The target is riboflavin kinase from Alphaproteobacteria.

Target sequence: MTKLELPVRIRGVVAHGDKRGRGLGFPTANLISGMPVGLDYGVYASETVILGDMSKTYASVTSFGIRPTFDGADRRIETHILDFNEDIYDREIEVSLLAFLRPERRFASVKDLVAAMRGDIMATRSRTRS

Starting binder sequence: EDEEIREILEEMREIIRNELPEEEAREMKEILKYFVNRLNSDEFQIDEVEALEELKEYFNEVVRNR

The predicted pose of the binder on its target:
């Protein structure tokens, strides 16, 4: 099996996650997309473009994850778009995965999780600014 | 439950808005957004209210250590 080489482009429509995220004022960018084959699960530095508004490219942190289900596995692509506060529910976006940052981990403390998140954001900004 | 979560989030928004200089406020806003987006992900193992209270404490520590 051949691994995909970065960058990998993923195009999909933004679904709002469950009602709680939207109801709390923090819309999420969960992509409804075909899932790439040969891509490692984990957190990636990425860039996102909103189709229909191609004038701006946003830095983003994208998670590609998997979890078991009753009849198989559920794969998910979630994108955190930096410096971005618009509701893009039902918009189509294109996410370009630029670099693998880390695997997903189970964090036992908020402090450790926040440290990982800060690292993700810093690494992403570094790669999208040069 | 949801009301409790909204109160915690509003308190953190107030910290970001009122107690941090612009550059730090921008970074803490990104942390808050990223954290909330990941509340139901495989990376969490703790209760949502507990997680948000701990994040608020982290924000307060950032303010105190300025």
């Amino acid at each position: 099996m051949t691994k995909l080489e970065l960058p990998v482009r993923i195009r999909g429509v933004v679904a709002h996650g469950d009602k709680r995220g939207r109801g709390l004022g923090f819309p999420t960018a969960n992509l409804i997309s075909g899932m790439p084959v040969g891509l490692d699960y984990g957190v990636y530095a990425s860039e996102t473009v909103i189709l229909g508004d191609m004038s701006k490219t946003y830095a983003s942190v994208t998670s590609f994850g998997i979890r078991p289900t009753f009849d198989g596995a559920d794969r998910r692509i979630e994108t955190h778009i930096l410096d971005f506060n618009e509701d893009i529910y039902d918009r189509e976006i294109e996410v370009s995965l630029l670099a693998f940052l880390r695997p997903e981990r189970r964090f036992a403390s908020v402090k450790d999780l926040v440290a990982a998140m800060r690292g993700d954001i810093m690494a992403t900004r570094s790669r999208t600014r040069s | 439950e949801d009301e409790e979560i909204r109160e915690i989030l509003e308190e953190m928004r107030e910290i970001i808005r009122n107690e941090l200089p612009e550059e730090e406020a921008r970074e803490m806003k990104e942390i808050l957004k990223y954290f909330v987006n990941r509340l139901n992900s495989d990376e969490f193992q703790i209760d949502e209210v507990e997680a948000l209270e701990e994040l608020k404490e982290y924000f307060n520590e950032v303010v105190r250590n300025r």

All structures here are computed, and every verdict on binding is a prediction from a modeled interface, not a measurement.

Design 1 introduces E1I/K33Y/Y34I/E43W and is less likely to bind than the starting binder, by the model. Binder Tyr34, on helix 2, sits among target Val61, His80, Met117 and Ile121 and hydrogen bonds to Asp120; the shorter Ile reaches neither Val61 nor Asp120. Binder Tyr33 loses the lysine's hydrogen bond to the backbone of target Phe84, and Trp43 gives up a salt bridge to target Arg102 without finding another partner. Any of these losses could contribute. The starting binder remains the incumbent, the best design so far.

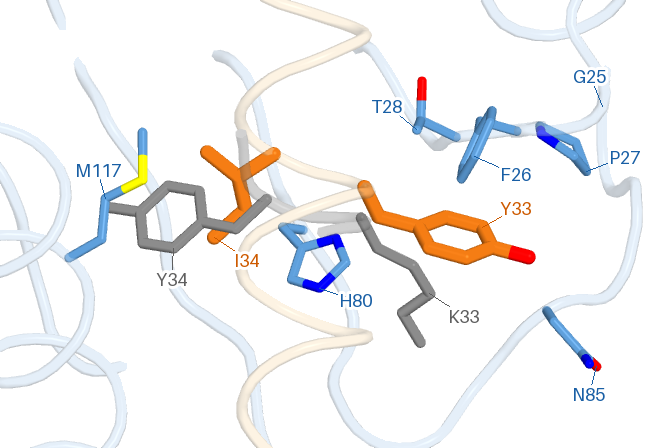
Y34I and K33Y near target Phe26, His80 and Met117, with old side chains in gray, new ones in orange and target residues in blue. The close-ups each come from a single predicted structure, whose polar contacts are dashed; the text follows the consensus of the predictions, so the two can differ.

Design 2, I5E/Y34Q/Q45Y/L55Y, is strongly disfavored by the calculation. The model cannot place this binder reliably, so its new contacts are unknown. In the incumbent, Ile5 rests against target Leu24 and Tyr34 occupies a largely hydrophobic site. Polar replacements plausibly suit those surroundings poorly, although the other substitutions may matter too.

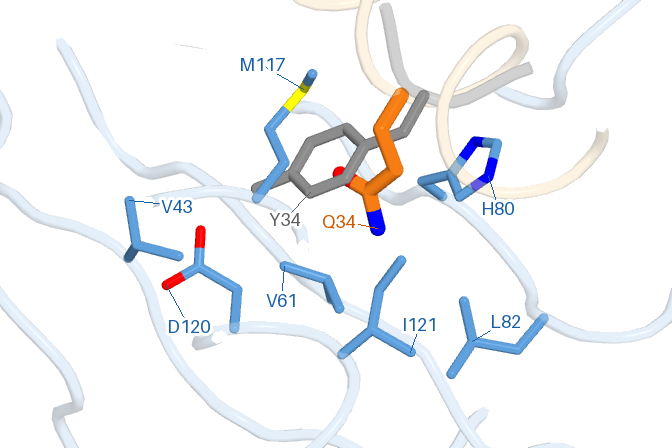
Y34Q with target Val61, His80, Met117, Asp120 and Ile121.

Design 3 carries N37Q/I46F/A51G, and the calculation favors it. Binder Asn37 contacts only target Thr28. Gln, one methylene longer, keeps that contact and hydrogen bonds to target Glu78, His80 and the backbone of Thr79. In the binder loop after helix 2, Ile46 only grazes the target, whereas Phe46 lies along target Phe107, Ala108, Ser109 and Val110. Binder position 51 remains marginal. Longer polar reach and a broader nonpolar surface probably explain the gain, though their shares cannot be separated. This design becomes the incumbent, with all three substitutions carried forward.

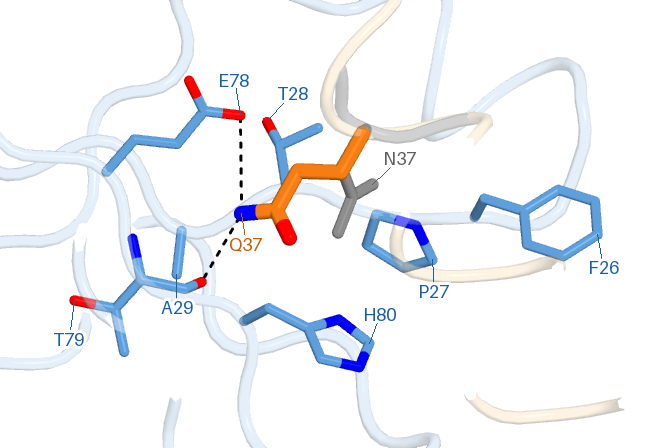
N37Q beside target Thr28, Glu78, Thr79 and His80.

With I5W/I31F/Q37L/F46H, design 4 is much less likely to bind, by the model. Binder Leu37 touches target Thr28, Glu78 and His80 as Gln does, but its side chain cannot form hydrogen bonds. Binder His46 retains only target Ser109 and Val110, and Trp5 loses target Leu24. Binder Phe31 does add contact with target Val114 and Met117, but that extra packing apparently cannot offset the losses.

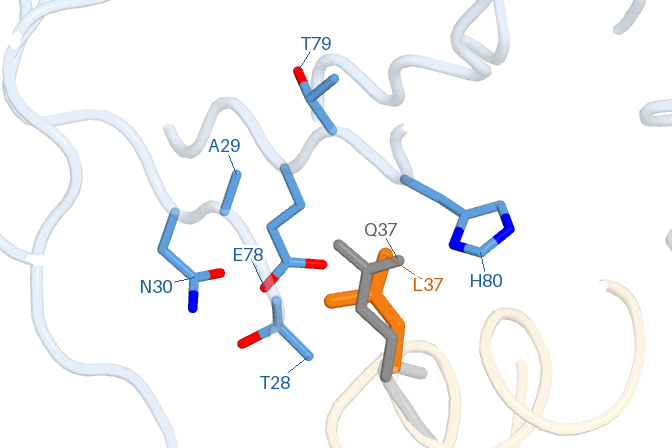
Q37L with target Thr28, Glu78, Thr79 and His80.

Design 5 makes the substitutions K33R/R38K/S41L/F44L and is disfavored by the calculation. Binder Arg38 forms salt bridges with target Glu78 and Glu104 while leaning on Met117. Lys38 instead hydrogen bonds to target Ser63 and sits near the like charge of target Arg102. Binder Arg33 also drops a hydrogen bond to target Asn85, while both new leucines gain contacts. One reading is that position 38 needs more than a positive charge: the broad guanidinium group of Arg can span partners that Lys cannot.

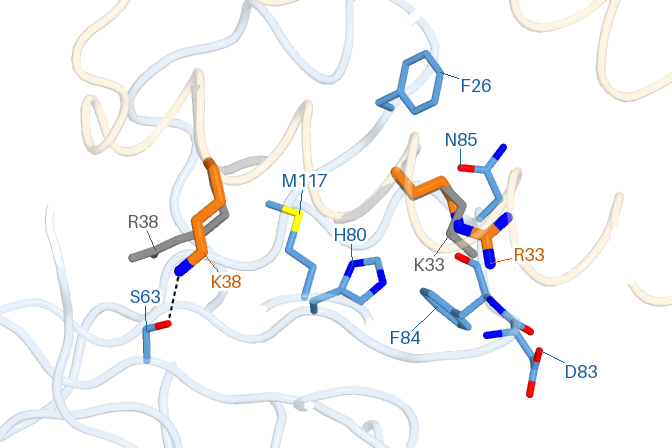
K33R and R38K among target Phe26, Ser63, His80, Asn85 and Met117.

For design 6, Y34M/L39I/Y58E, the model makes binding less likely. Binder Met34 preserves the tyrosine's hydrophobic contacts but lacks its hydrogen bond to target Asp120. Binder Glu58 lies against target Lys111, giving up the contact of Tyr58 with target Val114 and its hydrogen bond to Arg118. Binder position 39 has no stable partner before or after, yet neighboring Arg38 loses its salt bridge to target Glu78. The cost cannot be assigned to a single substitution.

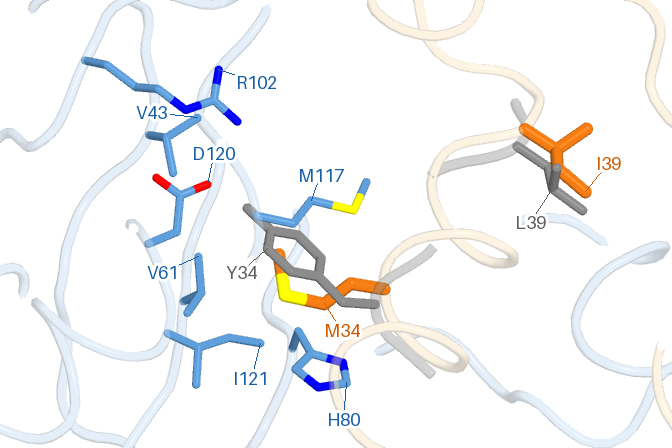
Y34M and L39I, shown with target Val61, His80, Met117 and Asp120.

R13Y/F46R/E54P gives design 7, which the calculation disfavors by a wide margin. Binder Arg46 holds none of the phenylalanine's contacts along target Phe107 to Val110. Binder Tyr13 still meets target Phe26 but loses a hydrogen bond to the Leu24 backbone. Binder Pro54 leaves target Val110 and, having no backbone NH, may also distort helix 3. Both packing and fold could therefore suffer.

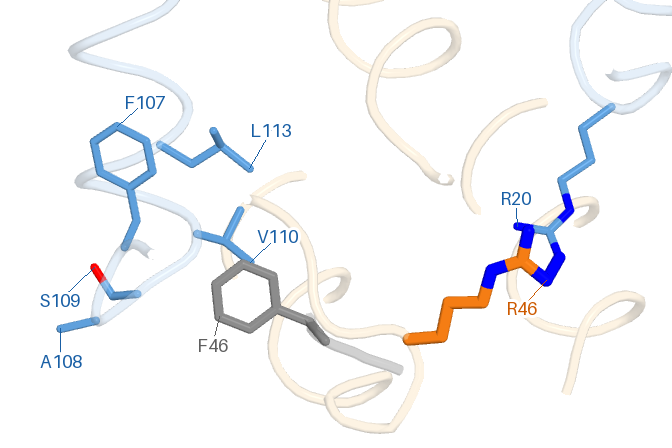
F46R beside target Phe107, Ala108, Ser109 and Val110.

Design 8, R38Q/F46Q/E54S, is less likely to bind than the incumbent, by the model. Neutral Gln38 in the binder stays against target Met117 but forfeits the salt bridges to Glu78 and Glu104. Binder Gln46 exchanges broad aromatic packing for a hydrogen bond to the backbone of target Ala108, while Ser54 maintains contact with target Val110. The new hydrogen bond seems a poor return for the charge and surface removed.

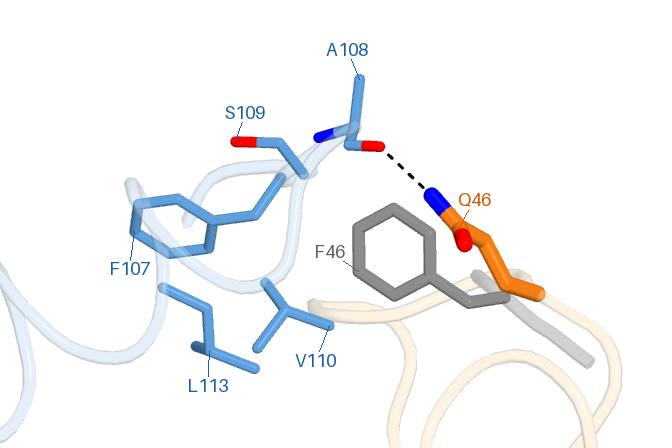
F46Q with target Phe107, Ala108, Ser109 and Val110.

Design 9 combines I31V/Y34M/E43R/Y58E and is more likely to bind, by the model. Binder Glu43 pairs with target Arg102 but lies close to the negative Glu104; Arg43 instead forms salt bridges with target Glu78 and Glu104. Binder Val31 keeps its contact with target Arg118, and Met34 and Glu58 make the same contacts as in design 6. Since that design shares Y34M/Y58E, the difference lies in adding I31V/E43R and retaining Leu39. The charge reversal is the most persuasive explanation, though it is not isolated. All four substitutions pass into the new incumbent.

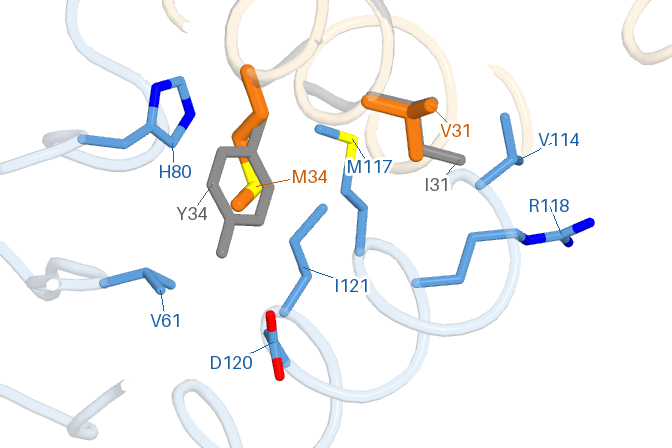
Y34M and I31V near target Val61, His80, Met117, Arg118 and Ile121.

Design 10 applies D2L/L39I/N40E and is heavily disfavored by the calculation. In the incumbent, the backbone at Leu39 and Asn40 hydrogen bonds to target Lys19. Those bonds disappear, leaving binder Ile39 without a partner and Glu40 against target Leu24. Binder Leu2 still touches target Arg22 but cannot reproduce the aspartate's salt bridge. Because side-chain changes remove backbone bonds here, the end of helix 2 may have shifted relative to the target loop.

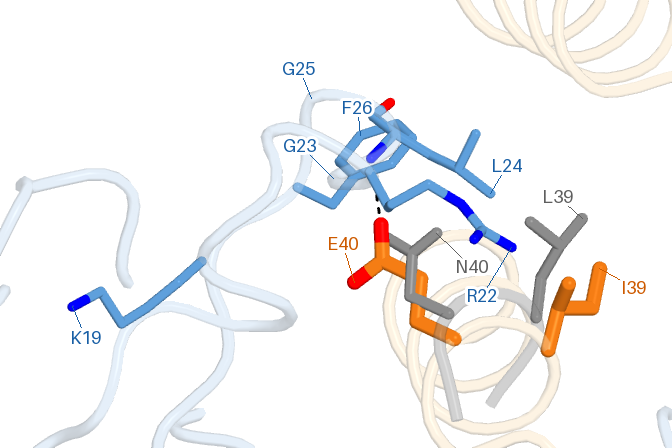
N40E and L39I beside target Lys19, Arg22 and Leu24.

In design 11, D42E/R43D/E48L lowers the modeled likelihood of binding. Binder Glu42 preserves a salt bridge to target Arg67 but loses contact with Asp18. Binder Asp43 cannot pair with target Glu78 and Glu104, and Leu48 abandons the salt bridges that Glu48 makes to target Lys19 and Arg22. The result is consistent with a need to complement both an acidic and a basic patch on the target.

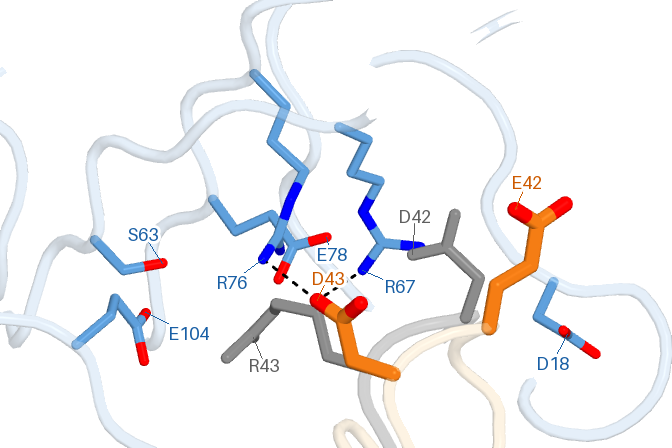
D42E and R43D with target Asp18, Arg67, Glu78 and Glu104.

Design 12, I5R/R13G/R43K, is about as likely to bind as the incumbent, by the model. Binder Lys43 keeps the salt bridge to target Glu78 and trades that to Glu104 for a hydrogen bond with Ser63. On binder helix 1, Arg5 and Gly13 lose the contacts with target Leu24 and Phe26, respectively. This suggests that those contacts are dispensable and that Lys can serve at position 43, although opposing effects could cancel. The incumbent stays.

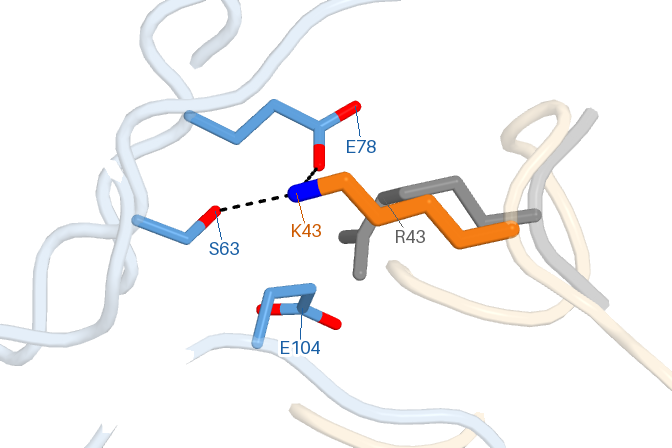
R43K beside target Ser63, Glu78 and Glu104.

The substitutions E30H/R38Y/L39F leave design 13 strongly disfavored by the calculation. Binder His30 retains the glutamate's hydrogen bonds to target His80 and the Asp83 backbone but loses Ile121. Binder Tyr38 settles against target Phe107, Leu113 and Met117 without the salt bridge to Glu104. Binder Phe39 touches target Leu24, and the backbone bond to Lys19 is gone. Elsewhere, binder Arg26 no longer pairs with target Asp83. Added aromatic surface appears unable to replace these polar interactions.

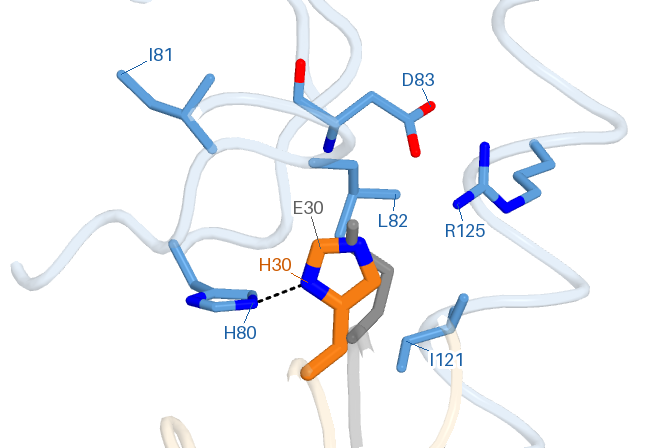
E30H among target His80, Leu82, Asp83 and Ile121.

Design 14 contains M28I/V36T/E58A/E61P, and the model finds it far less likely to bind. No dependable placement emerges, so only the old contacts offer clues. Binder Val36 lies against target Leu24 and Phe26, where the similarly shaped Thr would introduce a hydroxyl into nonpolar surroundings. Binder Met28 and Glu58 contact target Arg118 and Lys111, respectively, and Pro61 could disrupt binder helix 3. The cause remains unresolved.

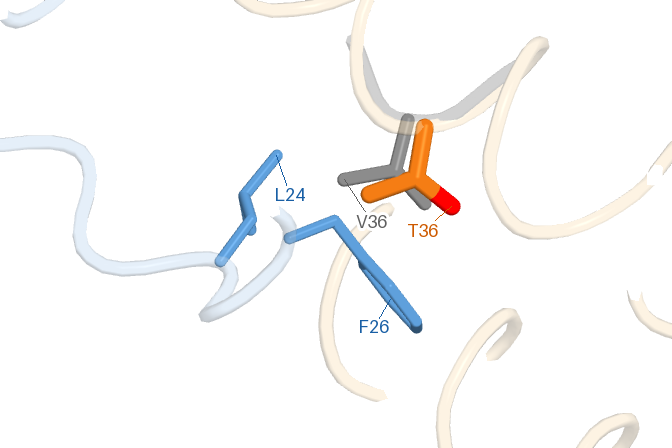
V36T with target Leu24 and Phe26.

Design 15, F35Y/R43E/E48M, is sharply disfavored by the calculation. Binder Phe35 fits against target Val110, Leu113 and Met117, whereas Tyr35 retains only Leu113, perhaps because its hydroxyl is awkward on this hydrophobic surface. Restoring binder Glu43 recovers the salt bridge to target Arg102, but again places a negative charge near Glu104. Binder Met48 touches target Arg20 in place of pairing with Lys19 and Arg22. Packing and charge matching thus seem to deteriorate together.

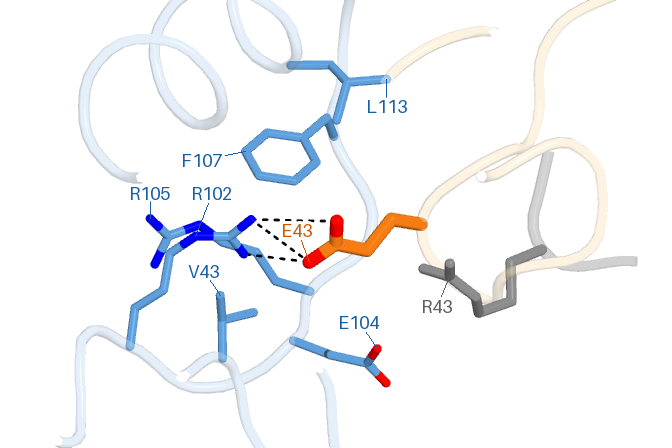
R43E near target Arg102, Glu104 and Phe107, with the old binder superimposed on the new pose.

With D2Q/E27I/R38A, design 16 is much less likely to bind, by the model. Each substitution removes a salt bridge: binder Asp2 with target Arg22, binder Glu27 with target Arg118, and binder Arg38 with target Glu104. The small Ala38 also loses target Leu113 and only brushes Met117. Even the unchanged binder Arg43 parts from target Glu104, suggesting that Arg38 helps organize the surrounding interface.

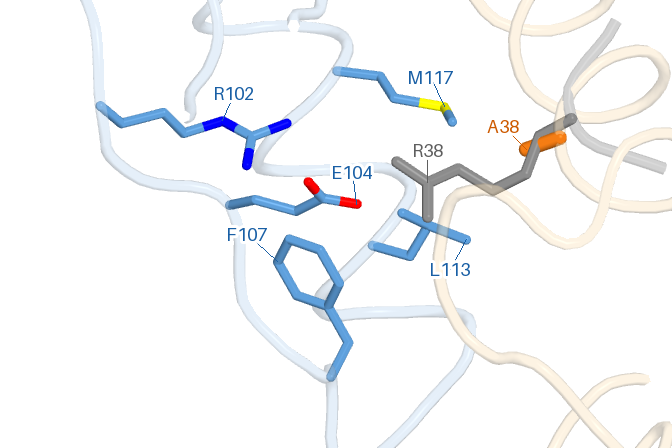
R38A with target Arg102, Glu104, Leu113 and Met117.

The best design overall is design 9, which differs from the start by I31V/Y34M/N37Q/E43R/I46F/A51G/Y58E. By the model, it is far more likely to bind than the starting binder, and its interface is predicted with confidence.

Final binder sequence: EDEEIREILEEMREIIRNELPEEEAREMKEVLKMFVQRLNSDRFQFDEVEGLEELKEEFNEVVRNR

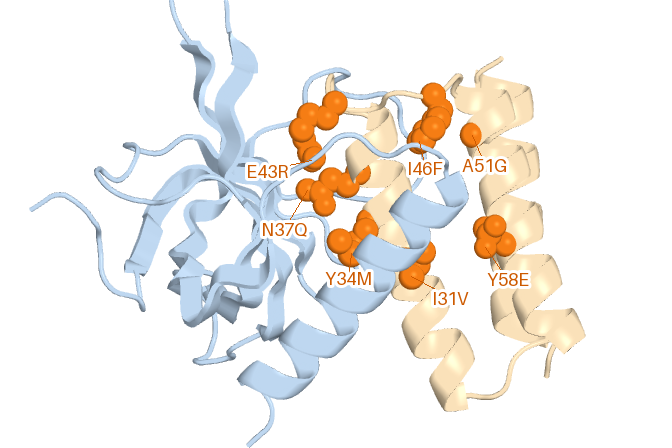
The whole final complex, with the target in pale blue, the binder in pale orange and the side chains that differ from the start as orange spheres.

The predictions favor a binder whose second helix and following loop carry most of the interface, although each preference is inferred from grouped substitutions. Hydrophobic side chains suit four binder positions: Met or Tyr at 34 among target Val61, His80, Met117 and Ile121; Phe at 35 against target Val110, Leu113 and Met117; Val at 36 against target Leu24 and Phe26; and Phe at 46 beside target Ser109 and Val110.

Around these, the calculation favors polar groups with the appropriate reach and charge. Binder Gln37 reaches the backbone of target Thr79, while Arg38 and a positive residue at 43 face the acidic patch of target Glu78 and Glu104. Binder Asp2, Glu27 and Glu48 complement the basic target residues Lys19, Arg22 and Arg118, and binder Leu39 and Asn40 present their backbone to target Lys19. Binder positions 5 and 13 appear more tolerant.

The predictions argue against replacing binder Arg38, even with Lys, returning an acid to position 43, removing the hydrogen bonding groups at 37, disturbing position 39, putting more polar residues at 35, 36 or 46, and introducing proline into helix 3.